The binder, an antibody Fv, covers a mostly helical face of a YCII-related domain-containing protein from Alphaproteobacteria, together with an adjoining strand. Acidic and basic side chains lie among small nonpolar patches on this surface. The heavy-chain loops sit over the helices, while the first light-chain loop reaches between helix and strand. Structures and outcomes alike are computed rather than measured, with each effect on binding inferred from the interface of a predicted complex.

Target sequence: MALLVSVTRVSHIPVGPELEEFHAAHKELFGDAAGKLIFLRDPNDANQAAVVGEVHDLEKMRAISRTPEGDAMMRKFGFVEQLSYFLEDD

Starting binder: VH: EVQLVQSGAEVKKPGESLKISCKGSGYSLEFVVIGWVRQMPGKGLEWMGMINLESSDTRYSPSFQGQVTISADKSITTAYLQWSSLKASDTAMYYCARSRLIDSEDNKEPWGQGTLVTVSS VL: DIVMTQTPLSSPVTLGQPASISCRSSQSLFMFWGTNELSWLQQRPGQPPRLLIYKASDRASGVPDRFSGSGAGTDFTLKISRVEAEDVGVYYCMQAAHWPYTFGGGTKVEIK

Predicted structure:
């Protein structure tokens, strides 16, 4: 179990009802592989965010995001391109 | 050894329907995706679409959306590629490829042997 | 769609000499929570494609160590340290980071 931070280009950051919809979809798809994600906006760039959460099973998290349904979900909720990511060191 | 076995070559006329198959010989299979790839004569490779065998969810490349149907029968680990009305421009070699999205010790992503489809009058 | 640009289009090589193939993508292939989703495929004459390299640099099972991949982000290279007769064929890079997945145009390696 490790903290993950992803620096990510986004088309938008989900807020309000859309954010609630995202959390529900994310939990349904990723289940116990990943914890809840938090979006941190870049105040100087509306199309950039840091996405933060706990990783319980990184390989499974990767696999889910590459399924047809997982990729479609991420694109729907504004994920465009990962610039970098970081894992907490054990 | 895991292999993908595709149905045999087809010679068809424009307007006819066709369904070709890609059968895997492995057991199943969390996180198994089957993709279909077209190779026109003398040309490169093109992804047409993919299917998650477990969920039956599909995605199509935009140029193939509405042109073909991808389906599966997971009880026999078989994926299908289907045309309702073939065109001469569908003449090509069609490959299936399996991706196991979780890392495995075998680190293999097998391709089928190909199915040649010829559409001519 | 991500455009994958391969160079050269044709690589005639003397047996035993190295070959180098370049692949450039129009967007970063650094996949969410993972590595670069760039693969190299070999297609020998009359055969289906075969995976050589995945995740930019990892050799697939059974692939000889004369094949190596490198690169990150948008620039990737496949190297064959000593070309053998069996290496004749067309080599493709393929990205699996952004749907739809796309291939480079191919590089024909042949013995001169």
């Amino acid at each position: 179990m490790a903290l993950l931070v992803s620096v990510t280009r986004v088309s938008h950051i989900p807020v309000g009802p859309e954010l609630e919809e995202f959390h529900a979809a994310h939990k349904e798809l990723f289940g116990d592989a990943a914890g809840k994600l938090i979006f941190l906006r870049d105040p100087n760039d509306a199309n950039q965010a840091a996405v933060v959460g706990e990783v319980h099973d990184l390989e499974k998290m990767r696999a889910i995001s590459r399924t047809p349904e997982g990729d479609a979900m991420m694109r729907k909720f504004g994920f465009v391109e990962q610039l970098s990511y970081f894992l907490e060191d054990d | 050894e895991v292999q993908l076995v595709q149905s045999g070559a087809e010679v068809k006329k424009p307007g006819e329907s066709l369904k070709i198959s890609c059968k895997g010989s492995g057991y199943s299979l969390e996180f198994v995706v089957i993709g279909w790839v077209r190779q026109m004569p003398g040309k490169g490779l093109e992804w047409m679409g993919m299917i998650n065998l477990e969920s039956s969810d599909t995605r199509y490349s935009p140029s193939f959306q509405g042109q073909v149907t991808i389906s599966a029968d997971k009880s026999i680990t078989t994926a299908y590629l289907q045309w309702s009305s073939l065109k001469a421009s569908d003449t090509a070699m069609y490959y299936c490829a399996r991706s196991r999205l979780i890392d495995s010790e075998d680190n293999k992503e097998p391709w089928g042997q190909g199915t040649l489809v010829t559409v001519s009058s | 769609d991500i455009v994958m640009t391969q160079t050269p289009l044709s690589s005639p090589v003397t047996l035993g000499q190295p070959a180098s193939i370049s692949c450039r993508s129009s967007q970063s292939l650094f996949m969410f929570w993972g590595t670069n989703e760039l693969s190299w495929l070999q297609q020998r004459p009359g055969q289906p494609p075969r995976l050589l390299i995945y995740k930019a640099s990892d050799r697939a099972s059974g692939v000889p160590d004369r094949f190596s991949g490198s690169g990150a982000g948008t620039d990737f290279t496949l190297k064959i340290s000593r070309v053998e007769a069996e290496d004749v064929g067309v080599y493709y890079c393929m990205q699996a980071a952004h749907w739809p997945y796309t291939f480079g145009g191919g590089t024909k390696v042949e013995i001169k």

Residues are numbered sequentially along each chain, not by an antibody scheme. Each mutant is made from, and compared with, the parent sequence, meaning the best design up to that point.

Heavy-chain N52Y + light-chain Q27K is disfavored by the calculation. In the parent, heavy-chain N52 of CDR-H2 rests against target P68 and hydrogen-bonds to target E69, while light-chain Q27 of CDR-L1 only grazes target E81. The mutant cannot be placed reliably on the target, so its contacts are unknown. Tyrosine may be too large to reproduce the asparagine's hydrogen bond, but either mutation could be responsible.

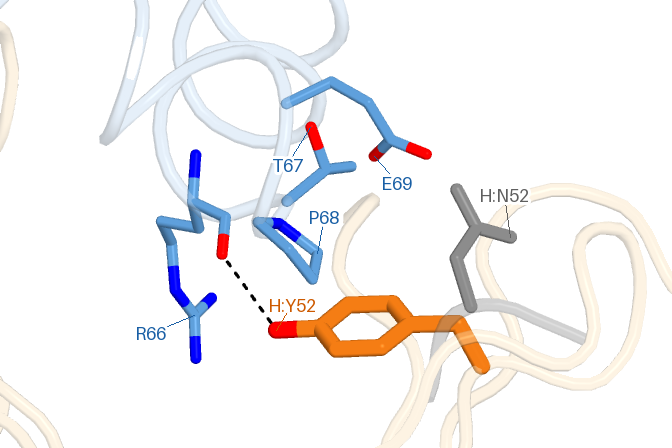
Heavy-chain N52Y is shown near target P68 and E69, with the old side chain in gray, the new one in orange and target residues in blue. In every panel, a dashed line is a polar contact in that particular model; a bond that most other predictions lack is treated as absent in the text.

Light-chain F30Y + F32P leaves predicted binding about the same, and the parent is retained. In CDR-L1, F30 lies along target Q82 to Y85, whereas Y30 only brushes Q82 and L83. Light-chain F32 contacts target T8, M74 and F79 to Q82, of which proline keeps M74 and F79. Light-chain W33 trades some of its contacts for target L37, and light-chain H98 gains target F79, so rearrangement may offset the losses.

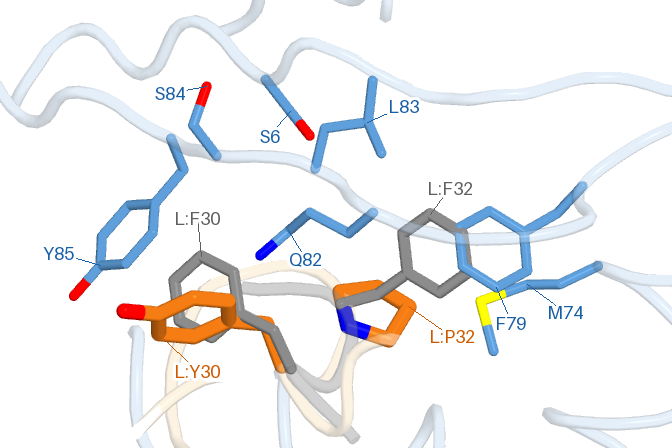
Light-chain F30Y + F32P is shown with target M74, F79 and Q82 to Y85.

Heavy-chain T58V + D103N is predicted to weaken binding. T58 of CDR-H2 has only marginal contact with target P68. D103 of CDR-H3 makes a backbone hydrogen bond to target E59, although this brings like charges together. Removing that repulsion might be expected to help, but the mutant yields no dependable complex, and the cause remains unresolved.

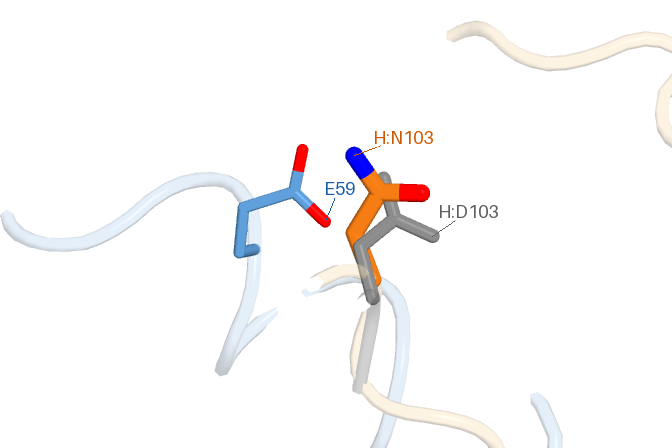
Heavy-chain D103N is shown beside target E59.

With heavy-chain V33I + light-chain E37D, predicted binding weakens. Heavy-chain V33 of CDR-H1 just reaches target P68, and light-chain E37 of CDR-L1 forms a salt bridge with target R66. The mutant's placement is again uncertain. The shorter aspartate may fall short of the arginine, or the larger isoleucine may crowd its surroundings.

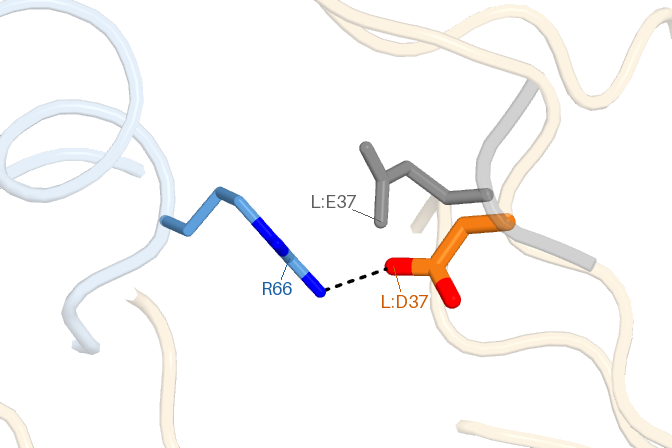
Light-chain E37D is shown beside target R66.

Heavy-chain D57V + light-chain H98Q is strongly favored by the calculation and becomes the parent sequence. Heavy-chain D57 of CDR-H2 holds a negative charge against target E69, whereas the uncharged valine fits against both P68 and E69. In CDR-L3, H98 scarcely meets target V80, but glutamine hydrogen-bonds to the V80 backbone and to target R75, against which it also lies. Heavy-chain V33 and N52 gain packing around target T67 to E69, while light-chain F32 loses target T8, E81 and Q82. Relief of repulsion and new hydrogen bonds are both plausible causes, and their contributions cannot be separated.

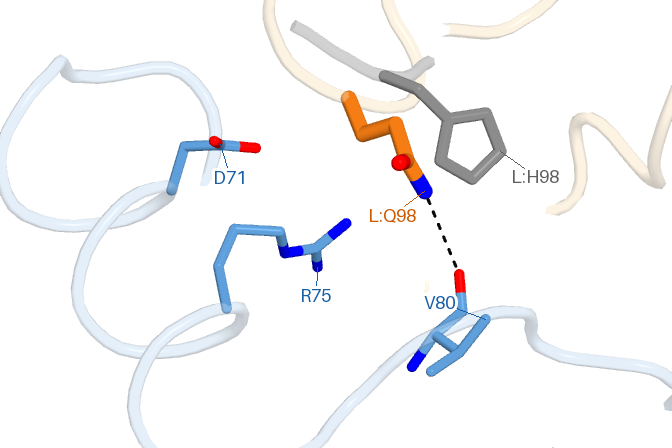
Light-chain H98Q is shown with target D71, R75 and V80.

Light-chain W33V makes little difference to predicted binding and is not kept. In the current parent, this CDR-L1 tryptophan leans on target R62 and S65. Valine settles among target L4, L58, M61, R62 and Y85, with backbone hydrogen bonds to R62 and Y85. Among other shifts, the salt bridge from heavy-chain D106 to target R62 disappears, which may cancel the local gain. A large aromatic ring appears unnecessary here.

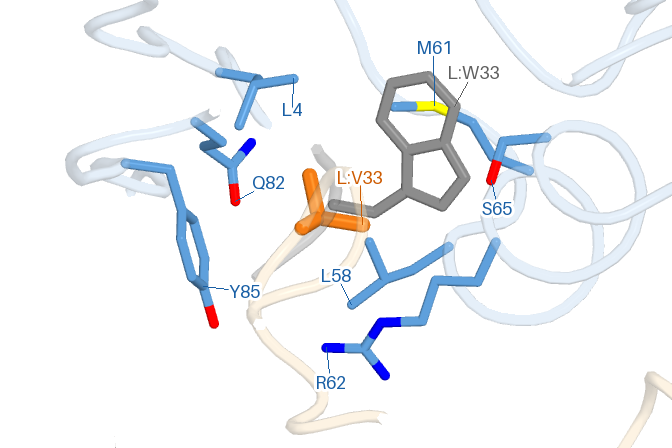
Light-chain W33V is shown among target L4, L58, M61, R62, S65 and Y85.

For heavy-chain D106Y + light-chain A96W, the calculation favors the parent. D106 of CDR-H3 gives up its salt bridge with target R62, and the tyrosine lies against target R66 instead. Light-chain K55 also loses contact with R62. Position 96 of CDR-L3 remains at the fringe of R66 despite the added bulk. The lost charge pair is a plausible cost, though the tryptophan may contribute.

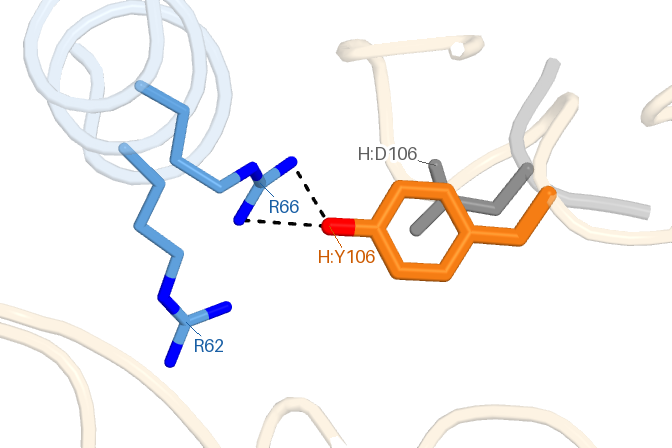
Heavy-chain D106Y is shown with target R62 and R66.

Light-chain F30L is predicted to strengthen binding and is carried forward. The phenylalanine touches target Y85, whereas the leucine residue makes a backbone hydrogen bond to target Q82. A smaller nonpolar side chain may let CDR-L1 sit closer to the strand. This fits the weak contact made by tyrosine, although that earlier mutant also carries F32P.

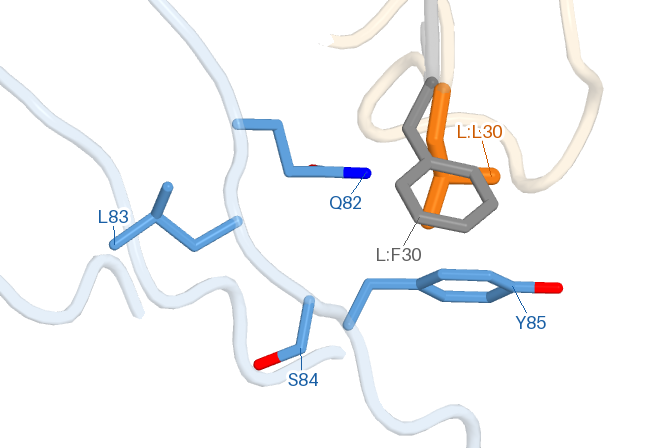
Light-chain F30L is shown along target Q82 to Y85.

Light-chain S28N is disfavored by the calculation. Both residues contact target E81 and make a backbone hydrogen bond to it, but only serine also bonds to the backbone of target Q82. Elsewhere, light-chain L30 gains target S84, and heavy-chain E109 loses a salt bridge with target R66. The short hydroxyl side chain probably suits the spacing between CDR-L1 and the strand better than an amide does.

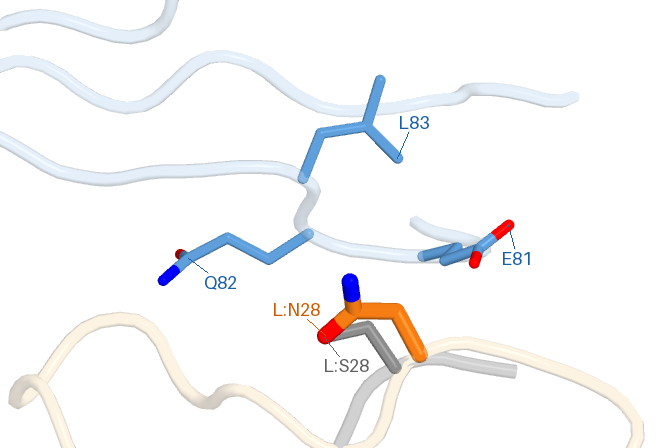
Light-chain S28N is shown with target E81, Q82 and L83.

Heavy-chain D103E is essentially neutral in the calculation, so aspartate stays. D103 lies against target E59 and makes a backbone hydrogen bond to it, whereas glutamate hardly reaches it. Looser contact between like charges may compensate for the lost bond.

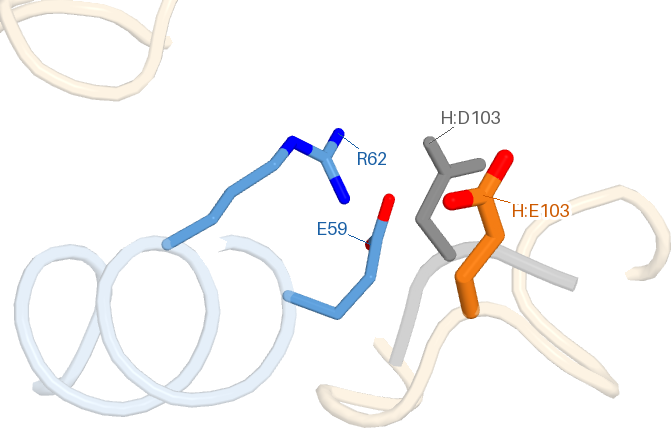
Heavy-chain D103E is shown with target E59 and R62.

Light-chain M31E is predicted to weaken binding. This CDR-L1 position keeps its backbone hydrogen bond to target Q82 and adds a salt bridge with target R62. New hydrogen bonds also link heavy-chain S104 to target E59 and light-chain T35 to target R62. However, heavy-chain E109 loses its bridge to target R66, and light-chain K55 loses contact with R62. The contacts do not clearly explain the result, and an added salt bridge evidently guarantees no gain.

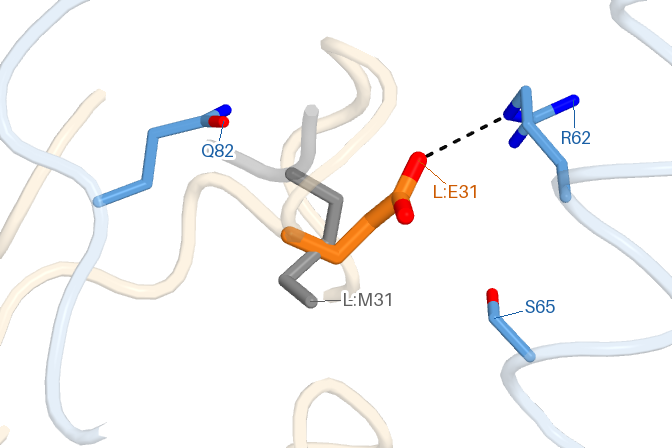
Light-chain M31E is shown with target R62, S65 and Q82.

Heavy-chain E30D + F31W leaves predicted binding largely unchanged and is not adopted. In CDR-H1, E30 skims target K60, and aspartate makes no persistent contact. F31 covers target K60, A63 and I64, while tryptophan retains K60 and I64. The patch appears to accept either aromatic ring.

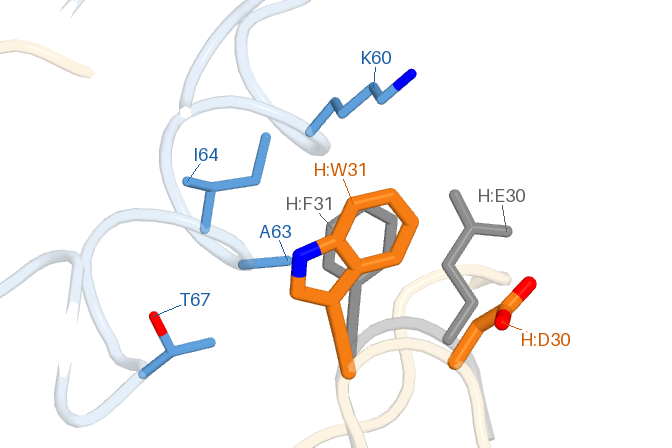
Heavy-chain E30D + F31W is shown with target K60, A63 and I64.

Heavy-chain I102H is neither favored nor disfavored, and the parent stands. The CDR-H3 isoleucine rests on target E59, whereas histidine finds no stable partner. Heavy-chain F31 also loses target K60 and A63. These contacts may contribute little individually.

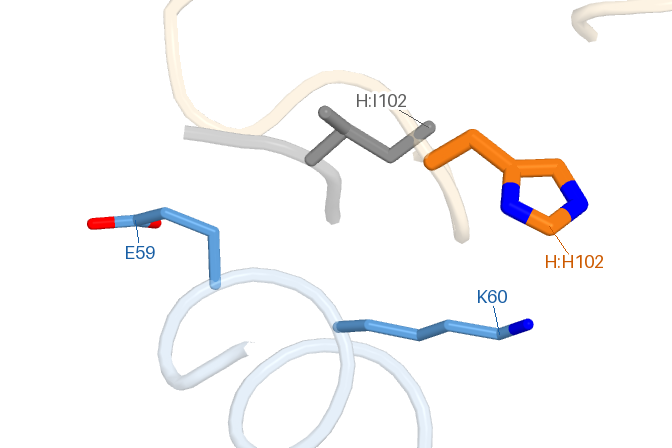
Heavy-chain I102H is shown near target E59 and K60.

Heavy-chain R59Y is predicted to weaken binding greatly. The CDR-H2 arginine extends across target P68 and A72 and forms a salt bridge with target D71. Tyrosine keeps only the P68 contact, and the bridge from heavy-chain E109 to target R66 is also lost. Because this mutation is made alone, it points to the importance of the arginine, probably for both its reach and its positive charge.

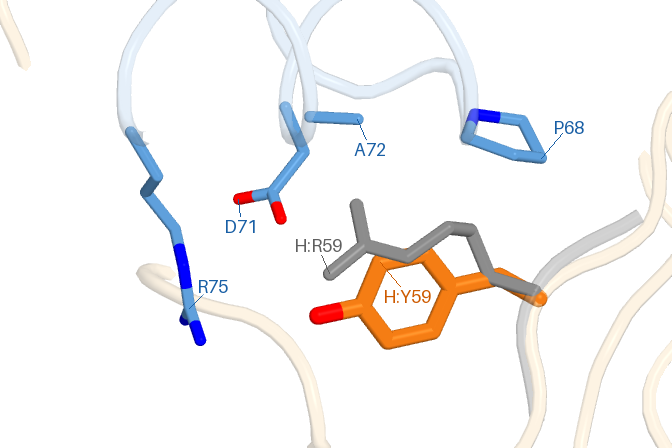
Heavy-chain R59Y is shown with target P68, D71, A72 and R75.

Heavy-chain I102L + light-chain M31F is disfavored by the calculation. The leucine keeps target E59 and adds A63. The phenylalanine preserves the backbone hydrogen bond to target Q82 and spreads over R62, S65 and R66, and neighboring light-chain residues gain packing too. Against this, heavy-chain E109 again loses its salt bridge with target R66. The ring may disturb the arginine's pairing, but its effect is not isolated from that of the leucine.

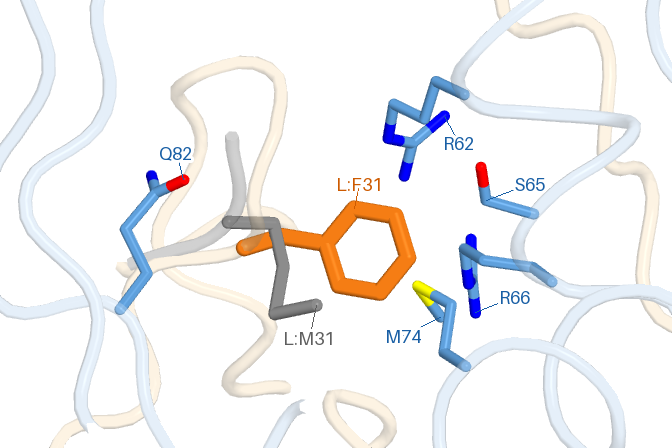
Light-chain M31F is shown with target R62, S65, R66 and Q82.

Light-chain W33D is favored by the calculation and joins the parent sequence. Where tryptophan lies against target R62 and S65, aspartate contacts L58 and R62 and forms a salt bridge with R62. Heavy-chain L101 and I102 and light-chain L30 gain packing, while heavy-chain V33 and N52 lose some. Since valine at this position is neutral in an earlier parent, charge pairing is a likelier explanation than smaller size alone.

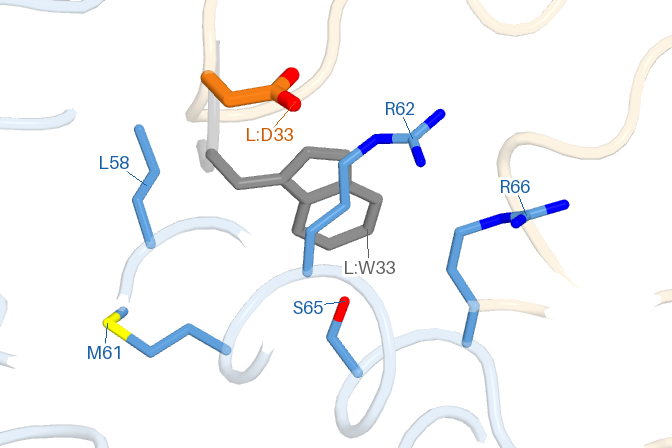
Light-chain W33D is shown with target L58, R62 and S65.

The best design overall carries heavy-chain D57V and light-chain F30L + W33D + H98Q. It is strongly favored over the starting binder by the calculation, and its interface is predicted with confidence.

Final binder: VH: EVQLVQSGAEVKKPGESLKISCKGSGYSLEFVVIGWVRQMPGKGLEWMGMINLESSVTRYSPSFQGQVTISADKSITTAYLQWSSLKASDTAMYYCARSRLIDSEDNKEPWGQGTLVTVSS VL: DIVMTQTPLSSPVTLGQPASISCRSSQSLLMFDGTNELSWLQQRPGQPPRLLIYKASDRASGVPDRFSGSGAGTDFTLKISRVEAEDVGVYYCMQAAQWPYTFGGGTKVEIK

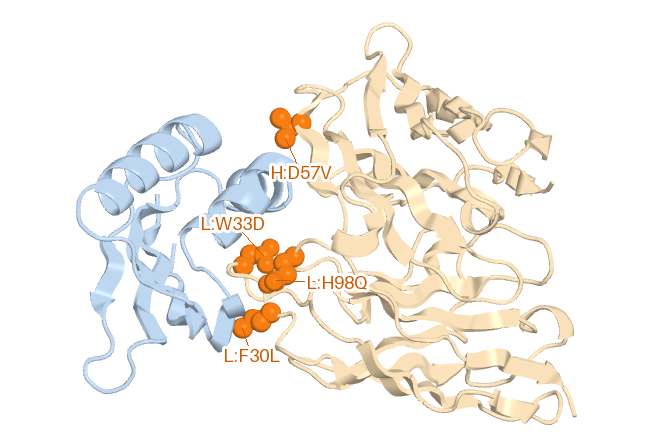
The whole final complex is shown with the target in pale blue, the binder in pale orange and the side chains that differ from the start as orange spheres.

Around target P68 to A72, the predictions favor a CDR-H2 that complements the acidic residues and covers the proline. Arginine at heavy-chain 59, paired with target D71, has the clearest support. Heavy-chain N52 and S55 supply small hydrogen-bonding side chains to target E69, with uncharged valine beside them at 57. That valine is supported jointly with glutamine at light-chain 98, which reaches target R75 and the V80 backbone. Nearby, heavy-chain F31, L101 and I102 provide nonpolar cover around target A63, with some latitude at 31 and 102.

At target R62 and R66, the predictions favor well-placed acidic side chains: aspartate at light-chain 33 and glutamate at light-chain 37, with heavy-chain D103 also pairing with R62 in the final model. Along target E81 to Y85, they favor serine at light-chain 28 and leucine at light-chain 30. They argue against tyrosine at heavy-chain 59, asparagine at light-chain 28 and glutamate in place of light-chain M31. Evidence from paired mutations also counsels caution with aromatic residues at heavy-chain 52 and 106 and light-chain 31 and 96. On this surface, the predictions tend to disfavor extra contacts that come at the expense of existing salt bridges.